Target, a DUF6892 domain-containing protein: MDNNLKLLALGSLYDDDSEIKKQIDAIDEQNLDELVFGENPKYEWFDCIPEIEKQLLAINITDKQFEKITLLSGECCKTHHLIMPNWDGEGDEFAIKSFSGVEIMVNLKELEFLDFTSAKDIERLFELGIEEIDEYCGLSDDHKRVFIDMGVKVS

Starting nanobody, numbered sequentially rather than by an antibody scheme: QVQLVESGGGVVQPGRSLRLSCAASGFLPGVTFMGWYRQAPGKQRELVARIIIRTDRTNYADSVKGRFTISRDNSKNTMYLQMNSLKPEDTAVYYCAALEVLEGDSPEMHWGQGTQVTVSS

Structure prediction before any mutation:
């Protein structure tokens, strides 16, 4: 699974799964944001904290947990803000490079505030029960046409 | 070129069943899903059911869940729609559709010519 796709999945589950929430909160409780905001910072103001990203990506997501996911959103995503405390929604640090493995999210219906302009395999989304996609995520006109023909709201 | 031919439409009373068939031919390896759409007079075409070729996963419109079943027979390149407990609001022209995705080309929906289903008392 693409790393940034997994971070979005964890972010969605943070709100909907108590076991995932506990694991993410345990990482948050390490106070690694001191590496940016502390007296002797290791990282700059808009840097990612790799120590957090590594621990988040080590979390195992079960098939039953993936089935809970109905929405992937980059808006106020908990994992994004843990990795980059000053994340402002700009830049490509969390852009999706591949949709490989997305089909395990069998109940995924909505995509919003995502960046997949660099993904080479957007067509994998055609195999899902997607109901709505934010028009600014990086769809070509041809891909928008197919989603509209499929009955997906592109807005 | 993918070609689709529907059959099995007709006039039936409410509560009865029909089975639609869609025979697919031509170059099929690029087909990612097949499905049934319907269009009632004065309405937009809507998805009824689809099946993902790689996984056999299915999706249904809410209005038909529990009543309609999509399936396929790979040996005959044929897709079916079993329609049970038919209602007057199911009256429409039913279209077989296939999404073709080939490397390096734009994705393309292919459509059959349609088969009429009429549910009337």
């Amino acid at each position: 699974m693409d790393n940034n796709l997994k971070l979005l999945a964890l972010g969605s589950l943070y709100d909907d799964d108590s076991e995932i929430k506990k694991q993410i909160d345990a990482i948050d409780e390490q106070n690694l944001d001191e590496l940016v905001f502390g007296e002797n910072p290791k990282y700059e103001w808009f840097d990612c904290i790799p120590e957090i990203e590594k621990q988040l990506l080590a979390i195992n997501i079960t098939d039953k947990q993936f089935e809970k996911i109905t929405l992937l959103s980059g808006e106020c995503c908990k994992t994004h803000h843990l990795i980059m405390p000053n994340w402002d929604g700009e830049g490509d640090e969390f852009a999706i490079k591949s949709f490989s493995g997305v089909e395990i999210m069998v109940n995924l219906k909505e995509l919003e505030f995502l960046d997949f302009t660099s993904a080479k395999d957007i067509e994998r989304l055609f195999e899902l029960g997607i109901e709505e996609i934010d028009e600014y995520c990086g769809l070509s006109d041809d891909h928008k046409r197919v989603f509209i023909d499929m009955g997906v709201k592109v807005s | 070129q993918v070609q689709l031919v529907e059959s099995g439409g007709g006039v039936v009373q409410p509560g009865r069943s029909l089975r639609l068939s869609c025979a697919a031919s031509g170059f099929l390896p690029g087909v990612t899903f097949m499905g049934w759409y319907r269009q009632a007079p004065g309405k937009q075409r809507e998805l009824v059911a689809r099946i993902i070729i790689r996984t056999d996963r299915t999706n249904y419109a809410d209005s038909v869940k529990g009543r309609f079943t999509i399936s396929r027979d790979n040996s005959k390149n044929t897709m079916y729609l079993q329609m049970n407990s038919l209602k007057p609001e199911d009256t429409a022209v039913y279209y077989c559709a296939a999404l073709e995705v080939l490397e390096g080309d734009s994705p393309e929906m292919h459509w059959g010519q349609g088969t009429q289903v009429t549910v009337s008392s």

All structures and rankings here come from predictions of the interface, and none from measurements of binding.

## Step 1: P107F

P107, in the binder's CDR3, rests against target F126, H143 and V146. What does P107F do?

Result: The variant ranks lower than its parent, the best design so far, and is set aside. It has no reliable predicted pose. Perhaps the larger ring does not fit the way this parent sits on the target.

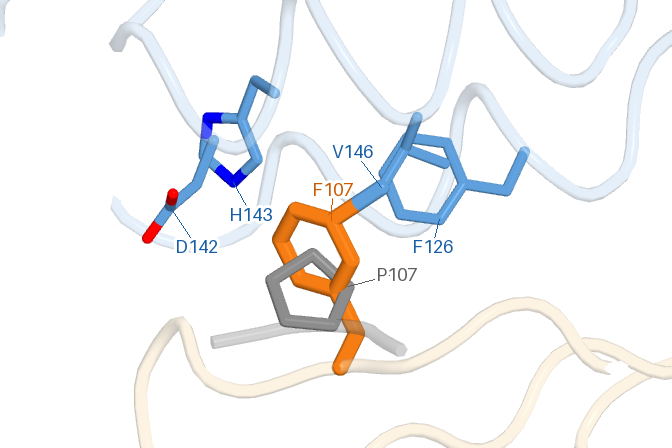
P107F beside target F126, D142, H143 and V146, with the old side chain gray, the new one orange and target residues blue. Each close-up shows one of several predicted models, with close polar atoms joined by dashes; the text goes by what most predictions agree on, which may be fewer bonds.

## Step 2: M109D

The binder's M109, also in CDR3, only grazes target D149. How does M109D fare?

Result: It ranks lower, and the parent stays. The binder cannot be placed with confidence, though repulsion between the new aspartate and target D149 is a plausible cause.

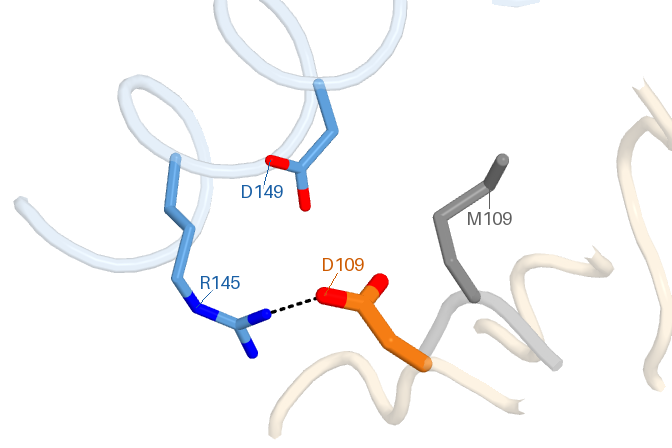
M109D with target R145 and D149.

## Step 3: R57L and S106H

In the binder, R57 of CDR2 lies against target V106, while S106 of CDR3 touches and hydrogen-bonds to target D142. What follows from R57L with S106H?

Result: The pair ranks lower and is dropped. No dependable pose emerges. Losing the serine's hydrogen bond may matter, but either mutation could be responsible.

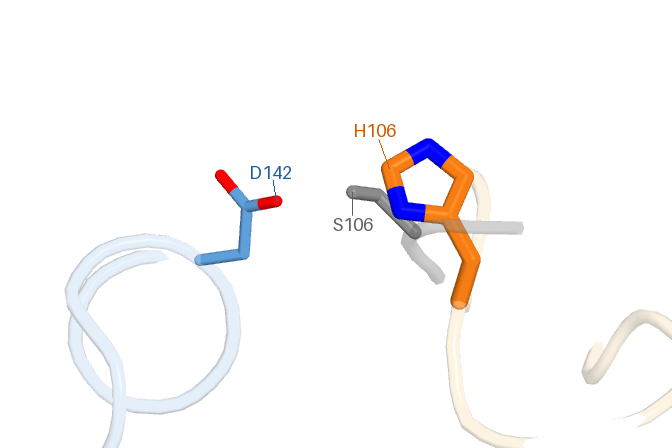
S106H next to target D142.

## Step 4: G104P and M109T

In the binder's CDR3, G104 has no lasting target contact and M109 brushes target D149. Where do G104P and M109T leave the design?

Result: Lower in rank than the parent, which is kept. The pose is uncertain. Proline may restrict a loop that needs glycine's flexibility, although its effect cannot be separated from the threonine's.

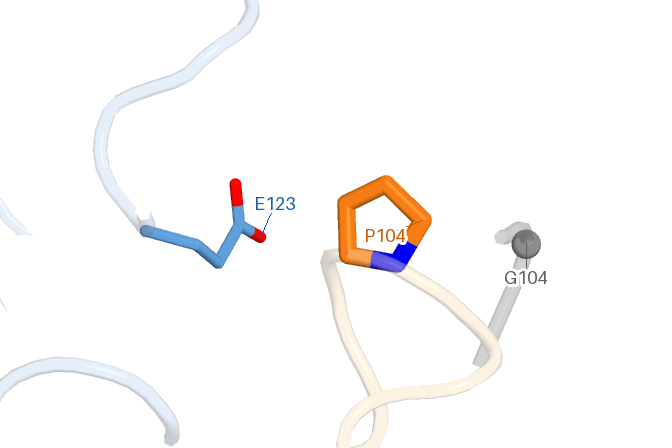
G104P near target E123, with the variant overlaid on the parent's pose.

## Step 5: R54K and L99I

The binder's R54, in CDR2, forms a salt bridge with target E127, and its L99, in CDR3, contacts target F126 and V146. What happens with R54K and L99I?

Result: This variant ranks lower and is discarded, with no convincing placement on the target. Charge and hydrophobicity are preserved, so side-chain shape probably matters at one or both positions.

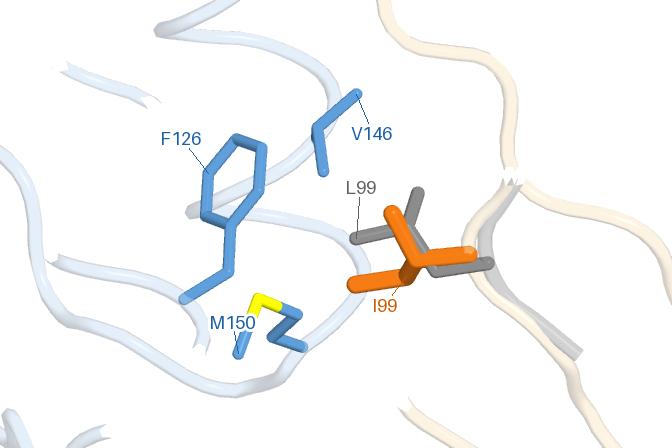
L99I among target F126, V146 and M150.

## Step 6: F33Y, R50G and R54Q

The binder's F33, in CDR1, touches target M150. In CDR2, R50 hydrogen-bonds to the target backbone at F126 and L128, and R54 pairs with target E127. How do F33Y, R50G and R54Q compare?

Result: Together they rank lower, so the parent stands. The model settles on no clear pose. Removing both the backbone bonds and the salt bridge is a likely cost, though no mutation is tested alone.

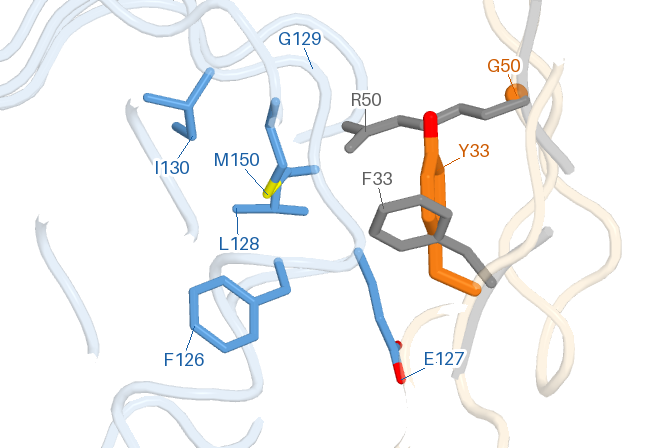
R50G and F33Y overlaid on the parent's pose, with target F126 through I130 and M150.

## Step 7: R50Y, R54H and S106Y

The binder's R50, R54 and S106 make polar contacts with the target's backbone, E127 and D142, respectively. What comes of placing rings there through R50Y, R54H and S106Y?

Result: The design ranks lower and is not kept. Its contacts cannot be read reliably. The rings may be unable to reproduce the original hydrogen-bond geometry.

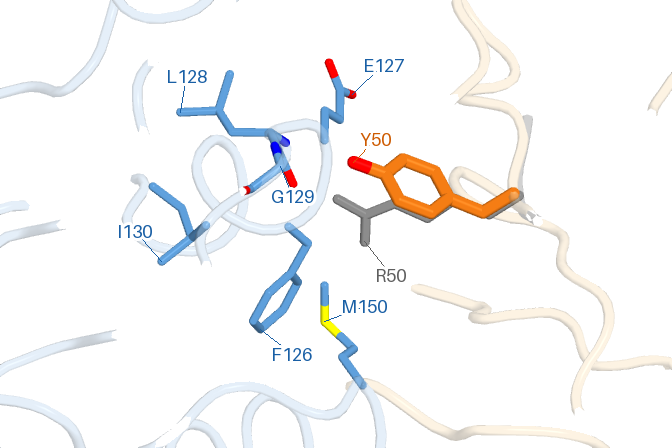
R50Y superimposed on the parent's pose, beside target F126 through I130 and M150.

## Step 8: L99M

The binder's L99 sits against the hydrophobic target pair F126 and V146. What is the effect of L99M alone?

Result: Methionine ranks lower, and leucine stays. No trustworthy pose is found. Alongside step 5, this suggests that the site prefers leucine's particular shape over other similarly greasy side chains.

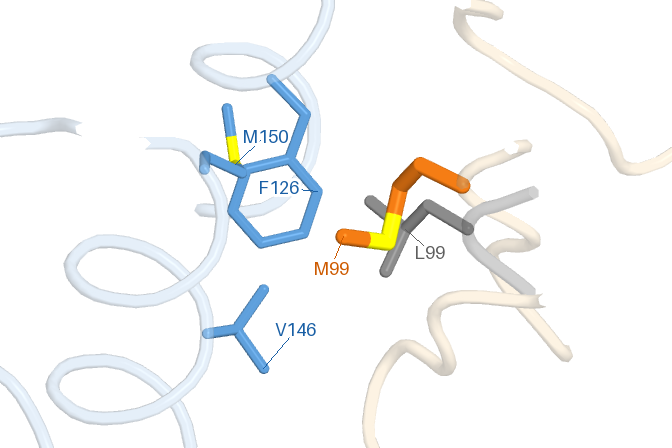
L99M with target F126, V146 and M150.

## Step 9: I52G

I52, in the binder's CDR2, leans on target E127. What happens when I52G removes its side chain?

Result: The variant ranks far higher and becomes the parent. G52 hardly reaches E127, and the pose shifts. Binder T32 now meets target E127, while framework Y37 and CDR2 R50 gain hydrogen bonds to the target backbone at D149 and I130, respectively. In exchange, R50 loses its bond to target F126, and binder S106 and P107 stop packing against target D142 and F126, respectively. Less bulk, or more backbone freedom, probably lets the binder seat differently.

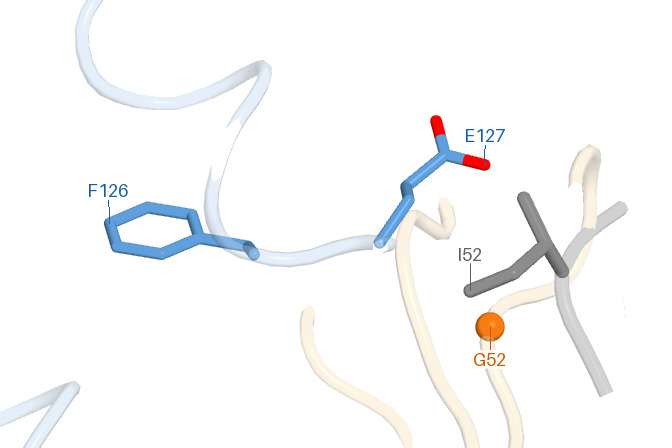
I52G beside target F126 and E127.

## Step 10: T32A, F33Y and P107F

In this parent, the binder's CDR1 residues T32 and F33 touch target E127 and M150, respectively, and its P107 touches target V146. How does the combination of T32A, F33Y and P107F do?

Result: It ranks higher, and all three mutations carry forward. A32 meets target F126, Y33 keeps M150, and F107 spreads across target F126, D142, H143 and V146. Binder N59 loses its hold on target G129, binder V101 leaves F126, and binder D105 comes near the like-charged target E123.

The ring's broad coverage may outweigh these costs. Since P107F alone ranks lower in step 1, its value seems to depend on the shifted pose or the accompanying mutations.

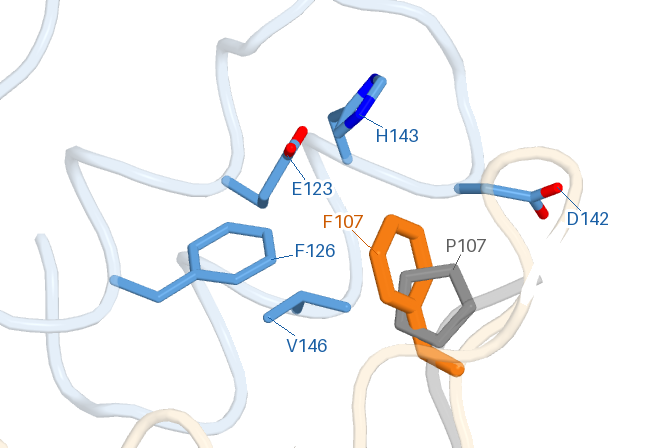
P107F with target E123, F126, D142, H143 and V146.

## Step 11: Y33I, R50Y and D105S

The binder's Y33 and R50 both contact target M150, and R50 hydrogen-bonds to the target backbone at L128, I130 and M150. Its D105, in CDR3, lies near target E123. What do Y33I, R50Y and D105S bring?

Result: A far lower rank, leaving the parent in place. No credible pose remains. Tyrosine cannot donate several hydrogen bonds as arginine does, which may outweigh any relief of charge repulsion, but the other mutations could also contribute.

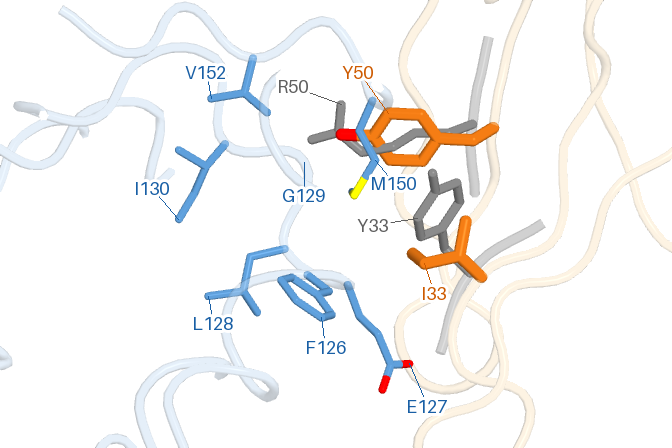
R50Y and Y33I with target F126 through I130, M150 and V152.

## Step 12: A32Y and N59R

The binder's A32 rests on target F126, and its N59, in CDR2, skims target G129, I130 and E131. How does the design respond to A32Y and N59R?

Result: It ranks lower, and neither mutation is kept. Y32 contacts target E123 and E127 instead of F126, and R59 lies against target E131. Binder V101 trades target E123 for F126. The larger side chains may merely rearrange the packing, but the contacts do not clearly explain the drop.

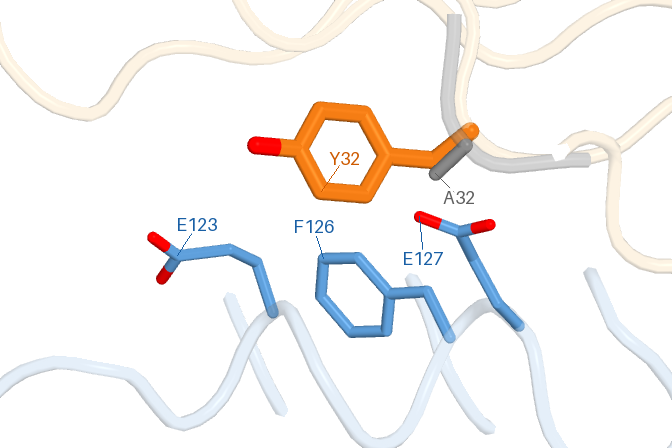
A32Y near target E123, F126 and E127.

## Step 13: T55N and R57Y

In the binder's CDR2, T55 touches target E127 and bonds to its backbone. R57 bonds to the backbone of target E103 and contacts target V106 and L128. Where do T55N and R57Y rank?

Result: Far lower, so the parent is retained. Both new residues preserve those contacts, and Y57 adds target G129, but the backbone of binder R54 loses its hydrogen bond to target E127. The loop may be subtly distorted, though so small a change hardly accounts for so large a fall.

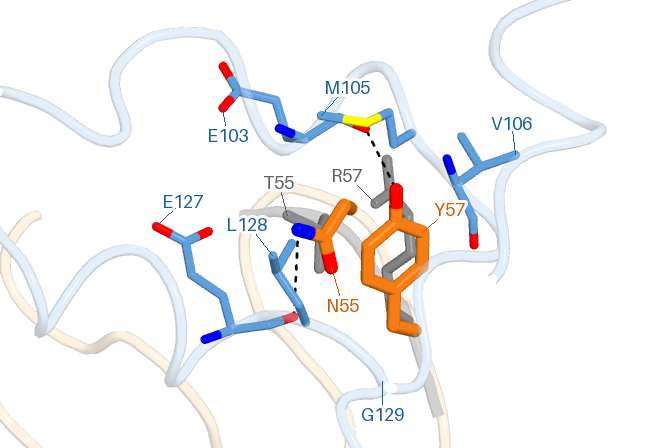
R57Y and T55N with target E103, M105, V106, E127, L128 and G129.

## Step 14: L28T and R57V

The binder's L28, in CDR1, makes no consistent target contact, while its R57 reaches target E103, V106 and L128. What is the outcome of L28T with R57V?

Result: The pair ranks higher and gives the new parent. T28 likewise has no regular partner. V57 gives up the E103 hydrogen bond but keeps V106 and L128. Binder T55 now touches target E103, and binder N59 regains its packing and backbone bond with target G129. Compact valine may let its neighbors approach, although a contribution from L28T cannot be excluded.

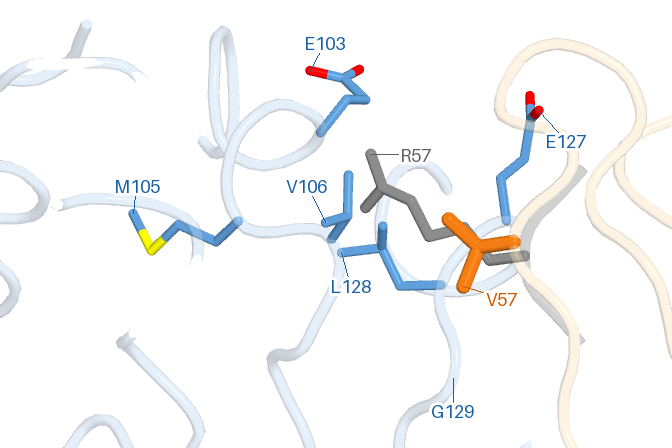
R57V with target E103, M105, V106, E127, L128 and G129.

## Step 15: V57N

The binder's V57 nestles against target V106 and L128. What does V57N change?

Result: Asparagine ranks lower, so valine remains. N57 keeps only L128. Binder T55 loses target E103, and binder N59 loses its packing against target G129 and its hydrogen bond to target E131. A polar amide probably suits this hydrophobic patch less well than valine does.

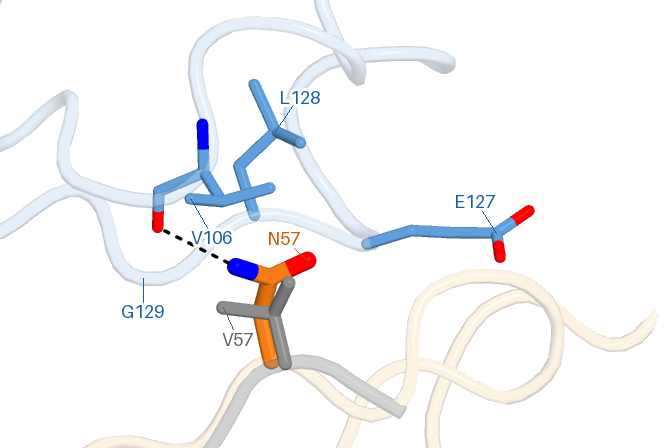
V57N beside target V106, E127, L128 and G129.

## The design and its target

The best design comes from step 14. It carries L28T, T32A, F33Y, I52G, R57V and P107F, ranks far higher than the start, and has a confidently predicted interface.

Final sequence: QVQLVESGGGVVQPGRSLRLSCAASGFTPGVAYMGWYRQAPGKQRELVARIGIRTDVTNYADSVKGRFTISRDNSKNTMYLQMNSLKPEDTAVYYCAALEVLEGDSFEMHWGQGTQVTVSS

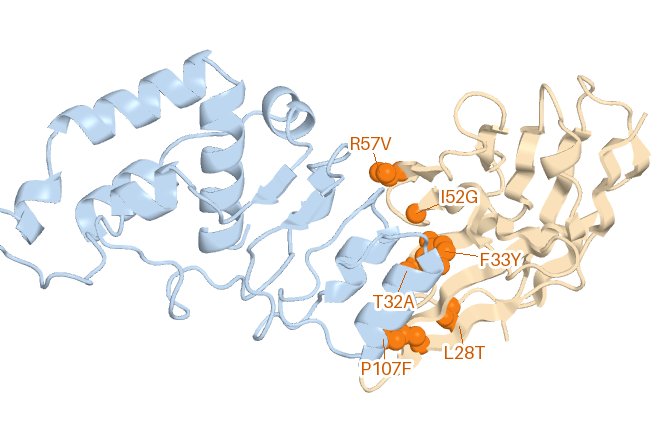
The whole final complex, with the target pale blue, the binder pale orange and side chains that differ from the start as orange spheres.

The predictions favor a binder that hydrogen-bonds along the target backbone from E127 to I130. CDR2 does this through R50, the stretch from I53 to T55, and N59, with glycine at 52 giving the clearest gain from a single mutation. Positive side chains complement nearby acids: binder R54 pairs with target E127, and framework K65 with target E131.

They also favor hydrophobic cover for target F126, V146 and M150. The binder supplies a small A32, leucine at 99, V101 and, in the shifted pose, an aromatic F107, while its Y33 and L47 meet M150. At binder position 57, compact, nonpolar valine best suits target V106 and L128.

The predictions discourage replacing binder R50 or R54, though both are changed only alongside other mutations. They also disfavor reshaping L99, placing asparagine at 57 and putting aspartate at 109 near target D149. Evidence against tyrosine at binder positions 32 and 57 is less direct, since each comes paired with another mutation.